Q: What surface does this minibinder cover on its target, a response regulator receiver protein from Actinomycetes?

Target: MRNLSQDPAGQRPADSEPARHGETVLIAEDDAALLEVARRILSRNGYEVLAASTALDACSIAIEHRGDIHLLLTDVIMPRMQGRELANRIRAQQPGIRVLYMSGYADPVLTAQGKLDPGVSLLTKPFSERTLLDKVRQVLDAPR

Starting binder: MTAFERNVARFKRLARKYGITEADFAEWLPTFEKQLREDGNQMDHDEVLFIVLLFWKQIRLARQ

Co-folded model of the target and the binder:
Amino acid sequence: MRNLSQDPAGQRPADSEPARHGETVLIAEDDAALLEVARRILSRNGYEVLAASTALDACSIAIEHRGDIHLLLTDVIMPRMQGRELANRIRAQQPGIRVLYMSGYADPVLTAQGKLDPGVSLLTKPFSERTLLDKVRQVLDAPR
Amino acid sequence: MTAFERNVARFKRLARKYGITEADFAEWLPTFEKQLREDGNQMDHDEVLFIVLLFWKQIRLARQ
Repeated sequence: MRNLSQDPAGQRPADSEPARHGETVLIAEDDAALLEVARRILSRNGYEVLAASTALDACSIAIEHRGDIHLLLTDVIMPRMQGRELANRIRAQQPGIRVLYMSGYADPVLTAQGKLDPGVSLLTKPFSERTLLDKVRQVLDAPR
Repeated sequence: MTAFERNVARFKRLARKYGITEADFAEWLPTFEKQLREDGNQMDHDEVLFIVLLFWKQIRLARQ
């Protein structure tokens, strides 16, 4: 079975399932310390990580990157650009990209029916590294 | 000191570094403890720091 060494909840799990070959995550996060820790967490779990400290930087990276970016990990609220607007701009450059929001408040990204856009998921702060990694894997593995 | 107790102490020290009040500790400590137990009572420094930084950012946004 995949992750055959995964332990029951009563022991620290050895690791979340690692990145599949060639998976790239773009992180958009304006807090420099949080961006660096998130980058280290995803990198040590096998993801290629592109890090952006501003929404405009994230857009530039999405335009210039030579290959698919599989996931955008972004705050809902960013200086100068809301996360939903950022996600829309990045999808224009990376049509298959999945989006995972980090939020303490989900309303800015819900549709008028109170639902998330297709291909969009949400993590409510605060969450652990394990919770982040499990959600990233779930989002990347979900059917389109 | 057990691994659980060590990581709770680390969480508290890091939270105080960012000016998180004792009342805020009381509010968030059960959440951190639950996550720590789910991780087998063990987290490295970056795992704890990640949670503290997420919490601190939430506090800053709430205080705007």

A: It covers a hydrophobic patch around target Leu34, Val37 and Phe127, bordered by acidic Glu29, Asp30, Asp31 and Asp75 and by basic Arg40 and Arg44. The binder's third helix supplies most contacts. All structures and binding effects here are computed, not measured.

Q: Is binding better after the binder substitutions Ile51→Ser/Arg60→Met, or not?

A: Not. It's predicted to be far worse. Both sit in the third helix, where Ile51 rests against target Ser128 and Arg60 pairs with target Asp31. Losing bulk and charge may each hurt, but no reliable complex emerges to inspect.

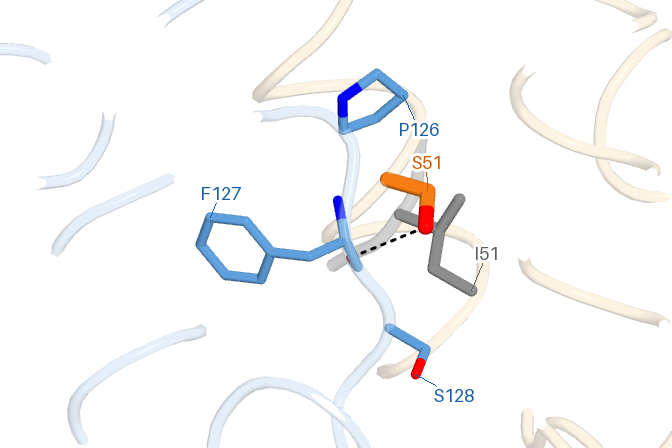
Ile51→Ser near target Pro126, Phe127 and Ser128, with the old side chain gray, the new one orange and target residues blue. Dashes in these pictures mark polar contacts in a single prediction; the text goes by what most predictions agree on, which may be fewer bonds.

Q: If Asp46→Ile/Lys57→His/Arg60→Asn were made, would binding suffer?

A: Yes, predicted binding would suffer badly. Asp46 forms a salt bridge with target Arg40, while Lys57 and Arg60 engage the acidic border. Stripping these charges plausibly explains why the variant has no dependable placement.

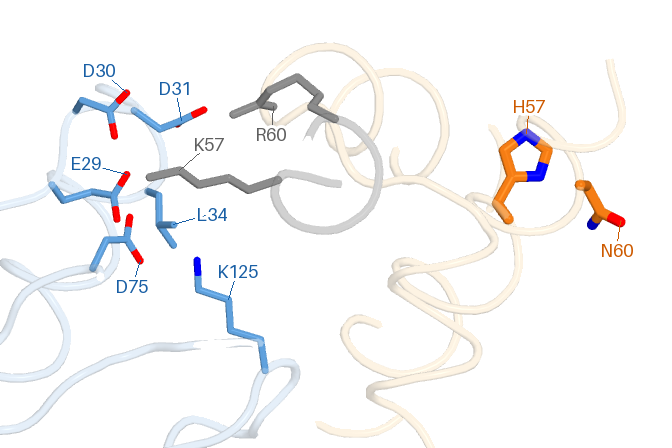
Lys57→His/Arg60→Asn, laid onto the earlier pose, near target Glu29, Asp30, Asp31 and Asp75.

Q: Tell me what Phe50→Ser/Trp56→His does to affinity.

A: Lowers it sharply in the prediction, leaving the binding position uncertain. Phe50 nestles among target residues including Leu34, Val37, Ile41 and Phe127, whereas Trp56 makes no lasting contact. The likelier cause is that small, polar serine cannot fill that hydrophobic pocket.

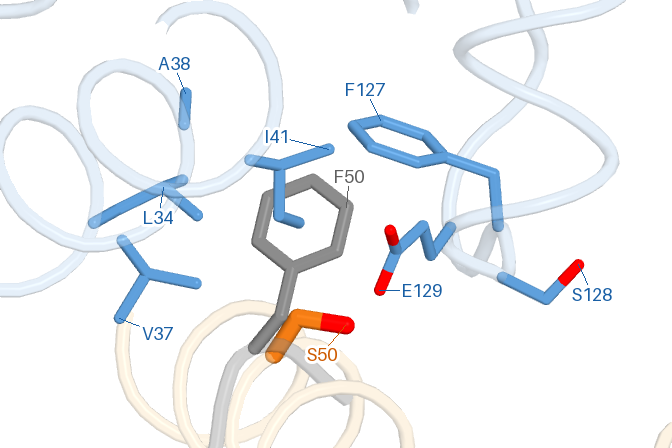
Phe50→Ser among target Leu34, Val37, Ile41 and Phe127.

Q: Is binding better after Leu54→Phe?

A: Better, yes, as modelled. In the middle of the third helix, leucine touches target Leu34, Lys125 and Phe127; the larger ring instead reaches Met102, Ser103 and Pro126. Binder Gln58 also gains a hydrogen bond to the target's Gly104 backbone, which may help. This becomes the best design so far, on which the next variant builds.

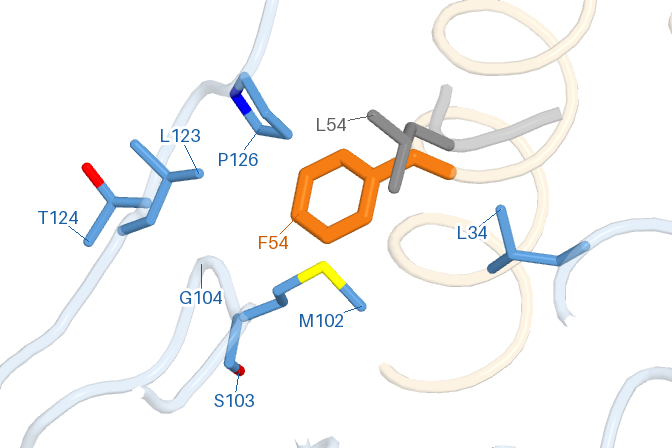
Leu54→Phe near target Leu34, Met102, Ser103 and Pro126.

Q: Would binding suffer with Ala62→Val?

A: Yes, it's expected to suffer greatly. Near the binder's end, alanine grazes target Tyr105 and valine grazes Ala106. Such faint contacts don't explain the drop.

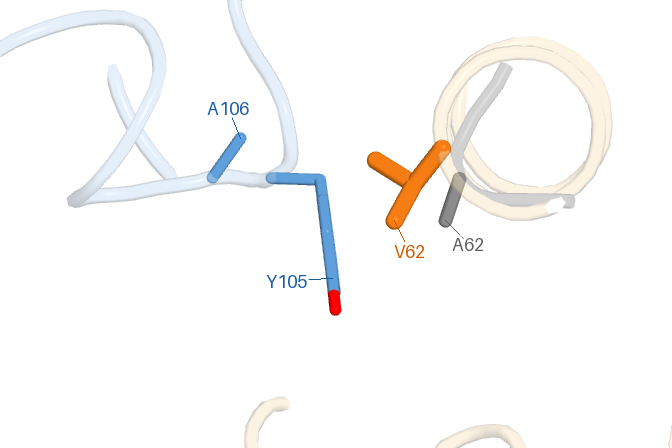
Ala62→Val beside target Tyr105 and Ala106.

Q: What does Gln58→Met/Leu61→Glu do to affinity?

A: Lowers predicted affinity steeply. Methionine loses glutamine's hydrogen bond to target Gly104 and only brushes Lys125, while glutamate gives up leucine's hydrophobic contact with target Ile77. Either loss could matter.

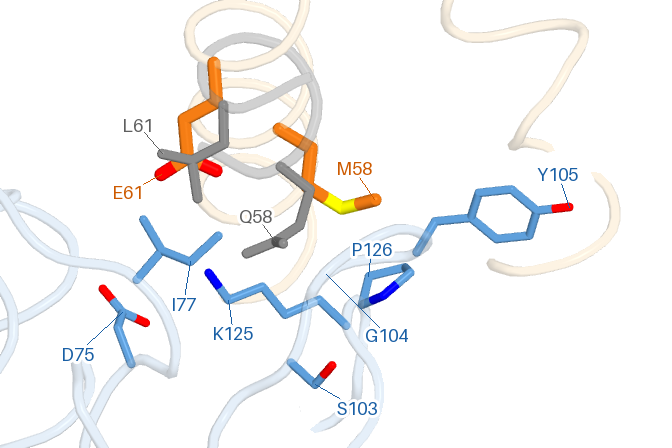
Gln58→Met/Leu61→Glu near target Ile77, Gly104 and Lys125.

Q: Is binding better after Leu53→Trp/Leu61→Val, or not?

A: Not. It's computed to be much worse, with no trustworthy bound arrangement. Leu53 lies against target Ala33 and Leu34, where tryptophan may be too bulky, and valine may fall short of target Ile77.

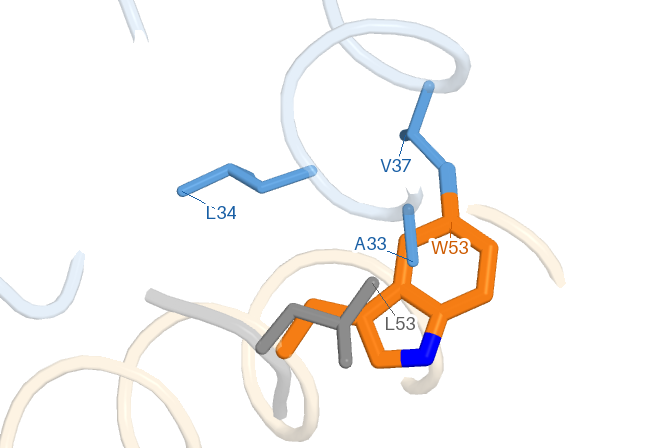
Leu53→Trp beside target Ala33, Leu34 and Val37.

Q: If Asp46→Ile/Leu53→Val/Ala62→Met were made, would binding suffer?

A: Yes, severely, according to the prediction, which cannot place this variant reliably. In the best design so far, Asp46 pairs with target Arg40 and Arg44. Isoleucine cannot do that, although the other substitutions may share the blame.

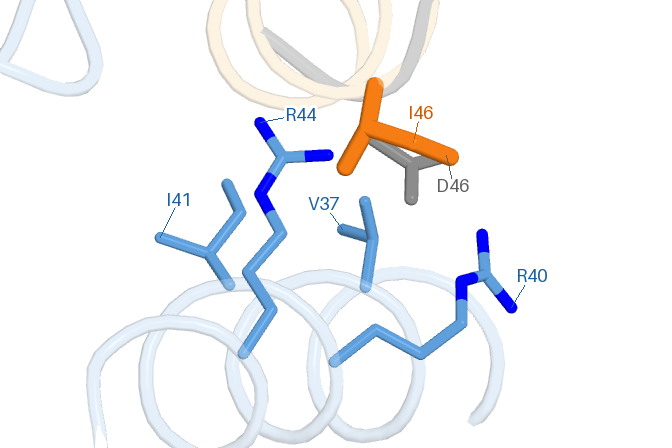
Asp46→Ile, laid onto the earlier pose, near target Val37, Arg40 and Arg44.

Q: Tell me what Asp46→Ser/Leu53→Val does to affinity.

A: Lowers it greatly, as modelled, again without a clear docking position. Serine is polar but lacks the charge that complements the target's arginines. Valine is shorter than leucine and less suited to helices, so either substitution could be responsible.

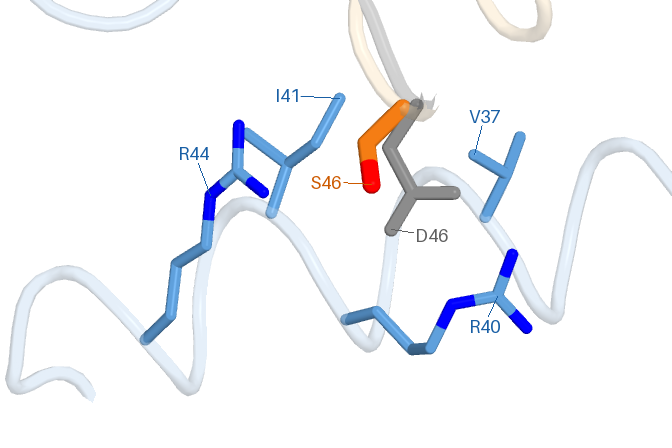
Asp46→Ser, laid onto the earlier pose, near target Arg40, Ile41 and Arg44.

Q: Is binding better after Lys57→Asn alone?

A: No, it's predicted to be far worse, and no convincing complex forms. Lys57 makes salt bridges with target Glu29, Asp30 and Asp75. This design apparently relies on that attraction, which short, neutral asparagine cannot supply.

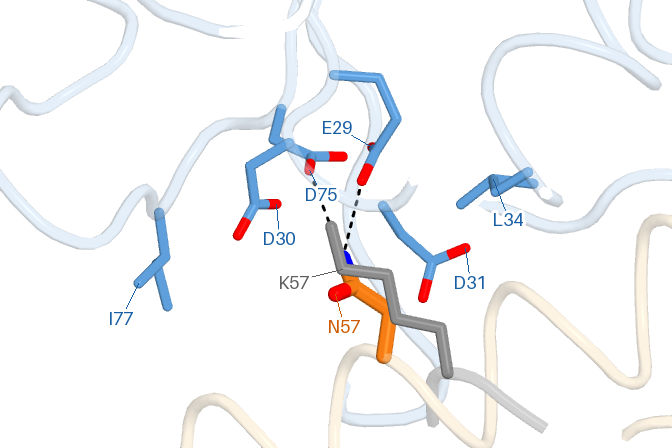
Lys57→Asn near target Glu29, Asp30 and Asp75.

Q: Would binding suffer with Phe54→Met/Leu61→Phe/Ala62→Ile?

A: No, it's expected to hold roughly steady. Met54 lies against target Leu34, Lys125, Pro126 and Phe127, and Ile62 meets target Ala106. However, Phe61 only skims target Ile77, and binder Gln58 loses its hydrogen bond. Gains and losses may cancel, and the variant isn't kept.

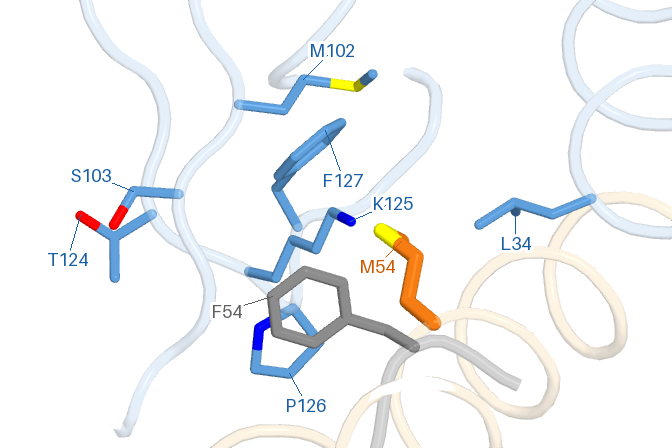
Phe54→Met near target Leu34, Lys125, Pro126 and Phe127.

Q: What does Phe54→Gln/Phe55→Ile do to affinity?

A: Raises predicted affinity. Gln54 leaves the ring's contacts with target Met102 and Ser103, fits against Leu34, Pro126 and Phe127, and hydrogen-bonds to the Phe127 backbone. Ile55 touches target Pro126, where Phe55 has no stable contact. Both may help grip this loop, and the pair joins the best design so far.

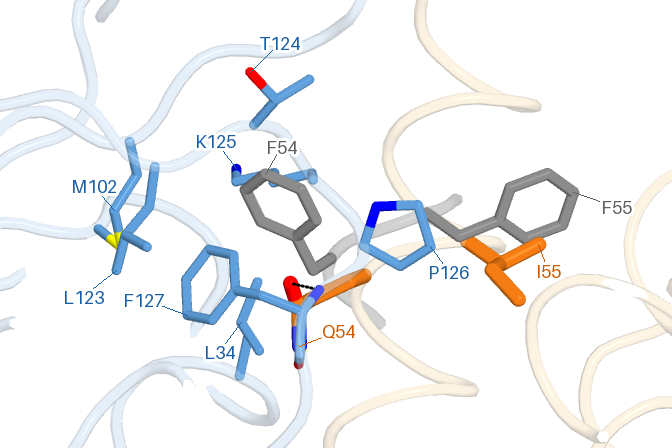
Phe54→Gln/Phe55→Ile near target Leu34, Pro126 and Phe127.

Q: Is binding better after Asp39→Trp/Leu53→Val/Gln54→Trp, or not?

A: Not. It's modelled as far worse, with no settled placement. The variant removes the salt bridge from second-helix Asp39 to target Arg130, shortens Leu53 and replaces the hydrogen-bonding Gln54 with a bulky ring. Their effects can't be separated.

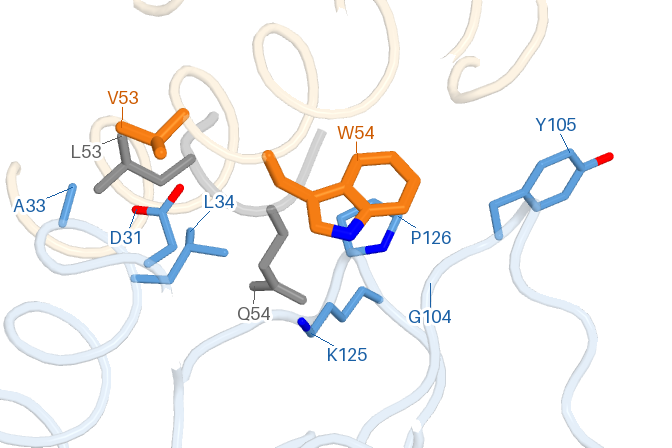
Gln54→Trp/Leu53→Val near target Ala33, Leu34, Lys125 and Pro126.

Q: If Glu38→Asp/Lys57→Asn were made, would binding suffer?

A: No, predicted binding would stay about level. Either acid at binder position 38 just brushes target Arg130. Asn57 loses lysine's salt bridges but hydrogen-bonds to target Lys125, whose charge may repel lysine. The earlier collapse with asparagine therefore seems to depend on context, perhaps on binder positions 54 and 55. The best design so far keeps Glu38 and Lys57.

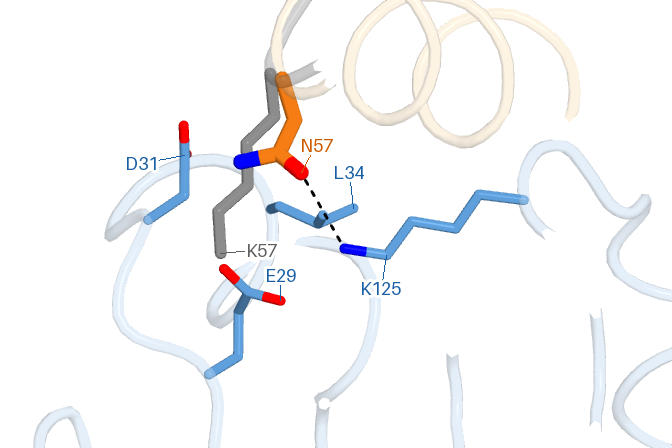
Lys57→Asn, with the old binder laid onto the new pose, near target Glu29, Asp31 and Lys125.

Q: Tell me what Glu38→Ile/Asp44→Arg/Ile51→Met does to affinity.

A: Lowers it, by computation. In the binder's loop, Asp44 pairs with target Arg44; arginine instead pairs with target Glu129 but approaches the positive Arg12 and Arg44. Met51 adds contacts with target Pro126 and Phe127, while Ile38 makes no steady contact. Repulsion, plus binder Leu49 losing target Val37, may outweigh the gains.

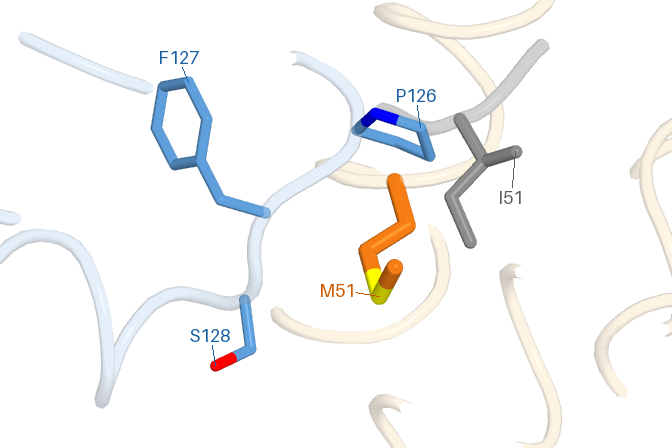
Ile51→Met beside target Pro126, Phe127 and Ser128.

Q: Is binding better after Phe25→Ile/Glu47→Gln/Trp56→Arg?

A: Better, yes, in the prediction. Glu47 sits against the like-charged target Glu129, and glutamine replaces that mismatch with a hydrogen bond. Arg56 forms a salt bridge with target Asp31, where tryptophan has no lasting contact. Binder position 25 has no steady contact either way. Improved charge matching is the likely reason, though no substitution is isolated. All three are kept.

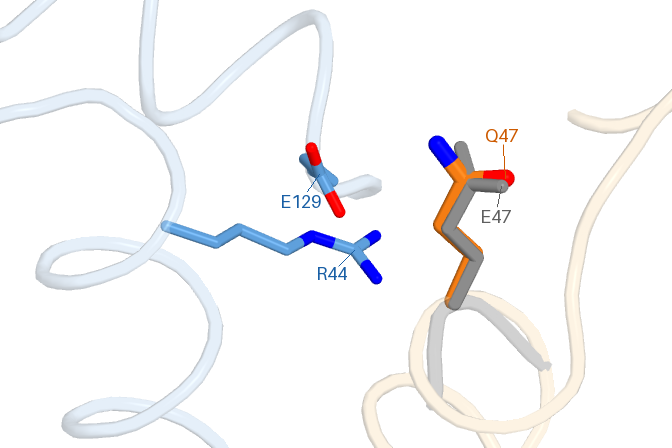
Glu47→Gln near target Arg44 and Glu129.

Q: Which design is best overall?

A: That variant, which differs from the start by Phe25→Ile/Glu47→Gln/Leu54→Gln/Phe55→Ile/Trp56→Arg. It is predicted to bind far better than the start, with a confidently modelled interface.

Its sequence: MTAFERNVARFKRLARKYGITEADIAEWLPTFEKQLREDGNQMDHDQVLFIVLQIRKQIRLARQ

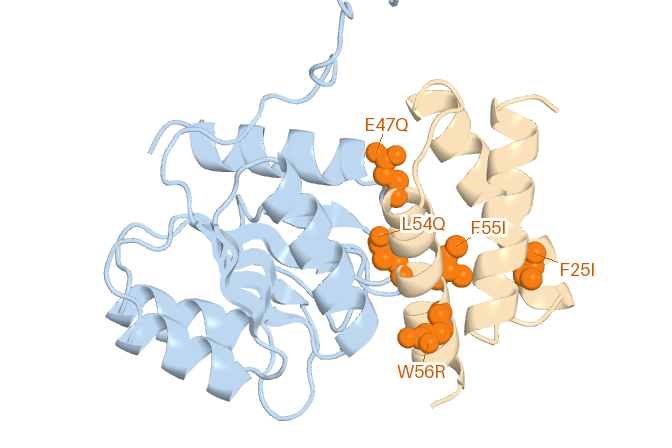
The whole final complex, with the target pale blue, the binder pale orange and side chains that differ from the start as orange spheres.

Q: What does this target want from a binder?

A: The predictions favor a hydrophobic helix face, with binder Phe50 in the central pocket and Leu49, Ile51 and Leu53 around it. Along the target's Pro126–Phe127 loop, they favor hydrogen-bonding Gln54 together with hydrophobic Ile55.

At the edges they favor matched charges: binder Asp44 and Asp46 facing target Arg44 and Arg40, neutral Gln47 beside target Glu129, and Arg56, Lys57 and Arg60 facing the acidic border.

They argue against shrinking Phe50, resizing Leu53 or removing those paired charges, although most of that evidence comes from combined substitutions. Valine at binder position 62 fares poorly alone, and asparagine at 57 is tolerated in only one of its two settings.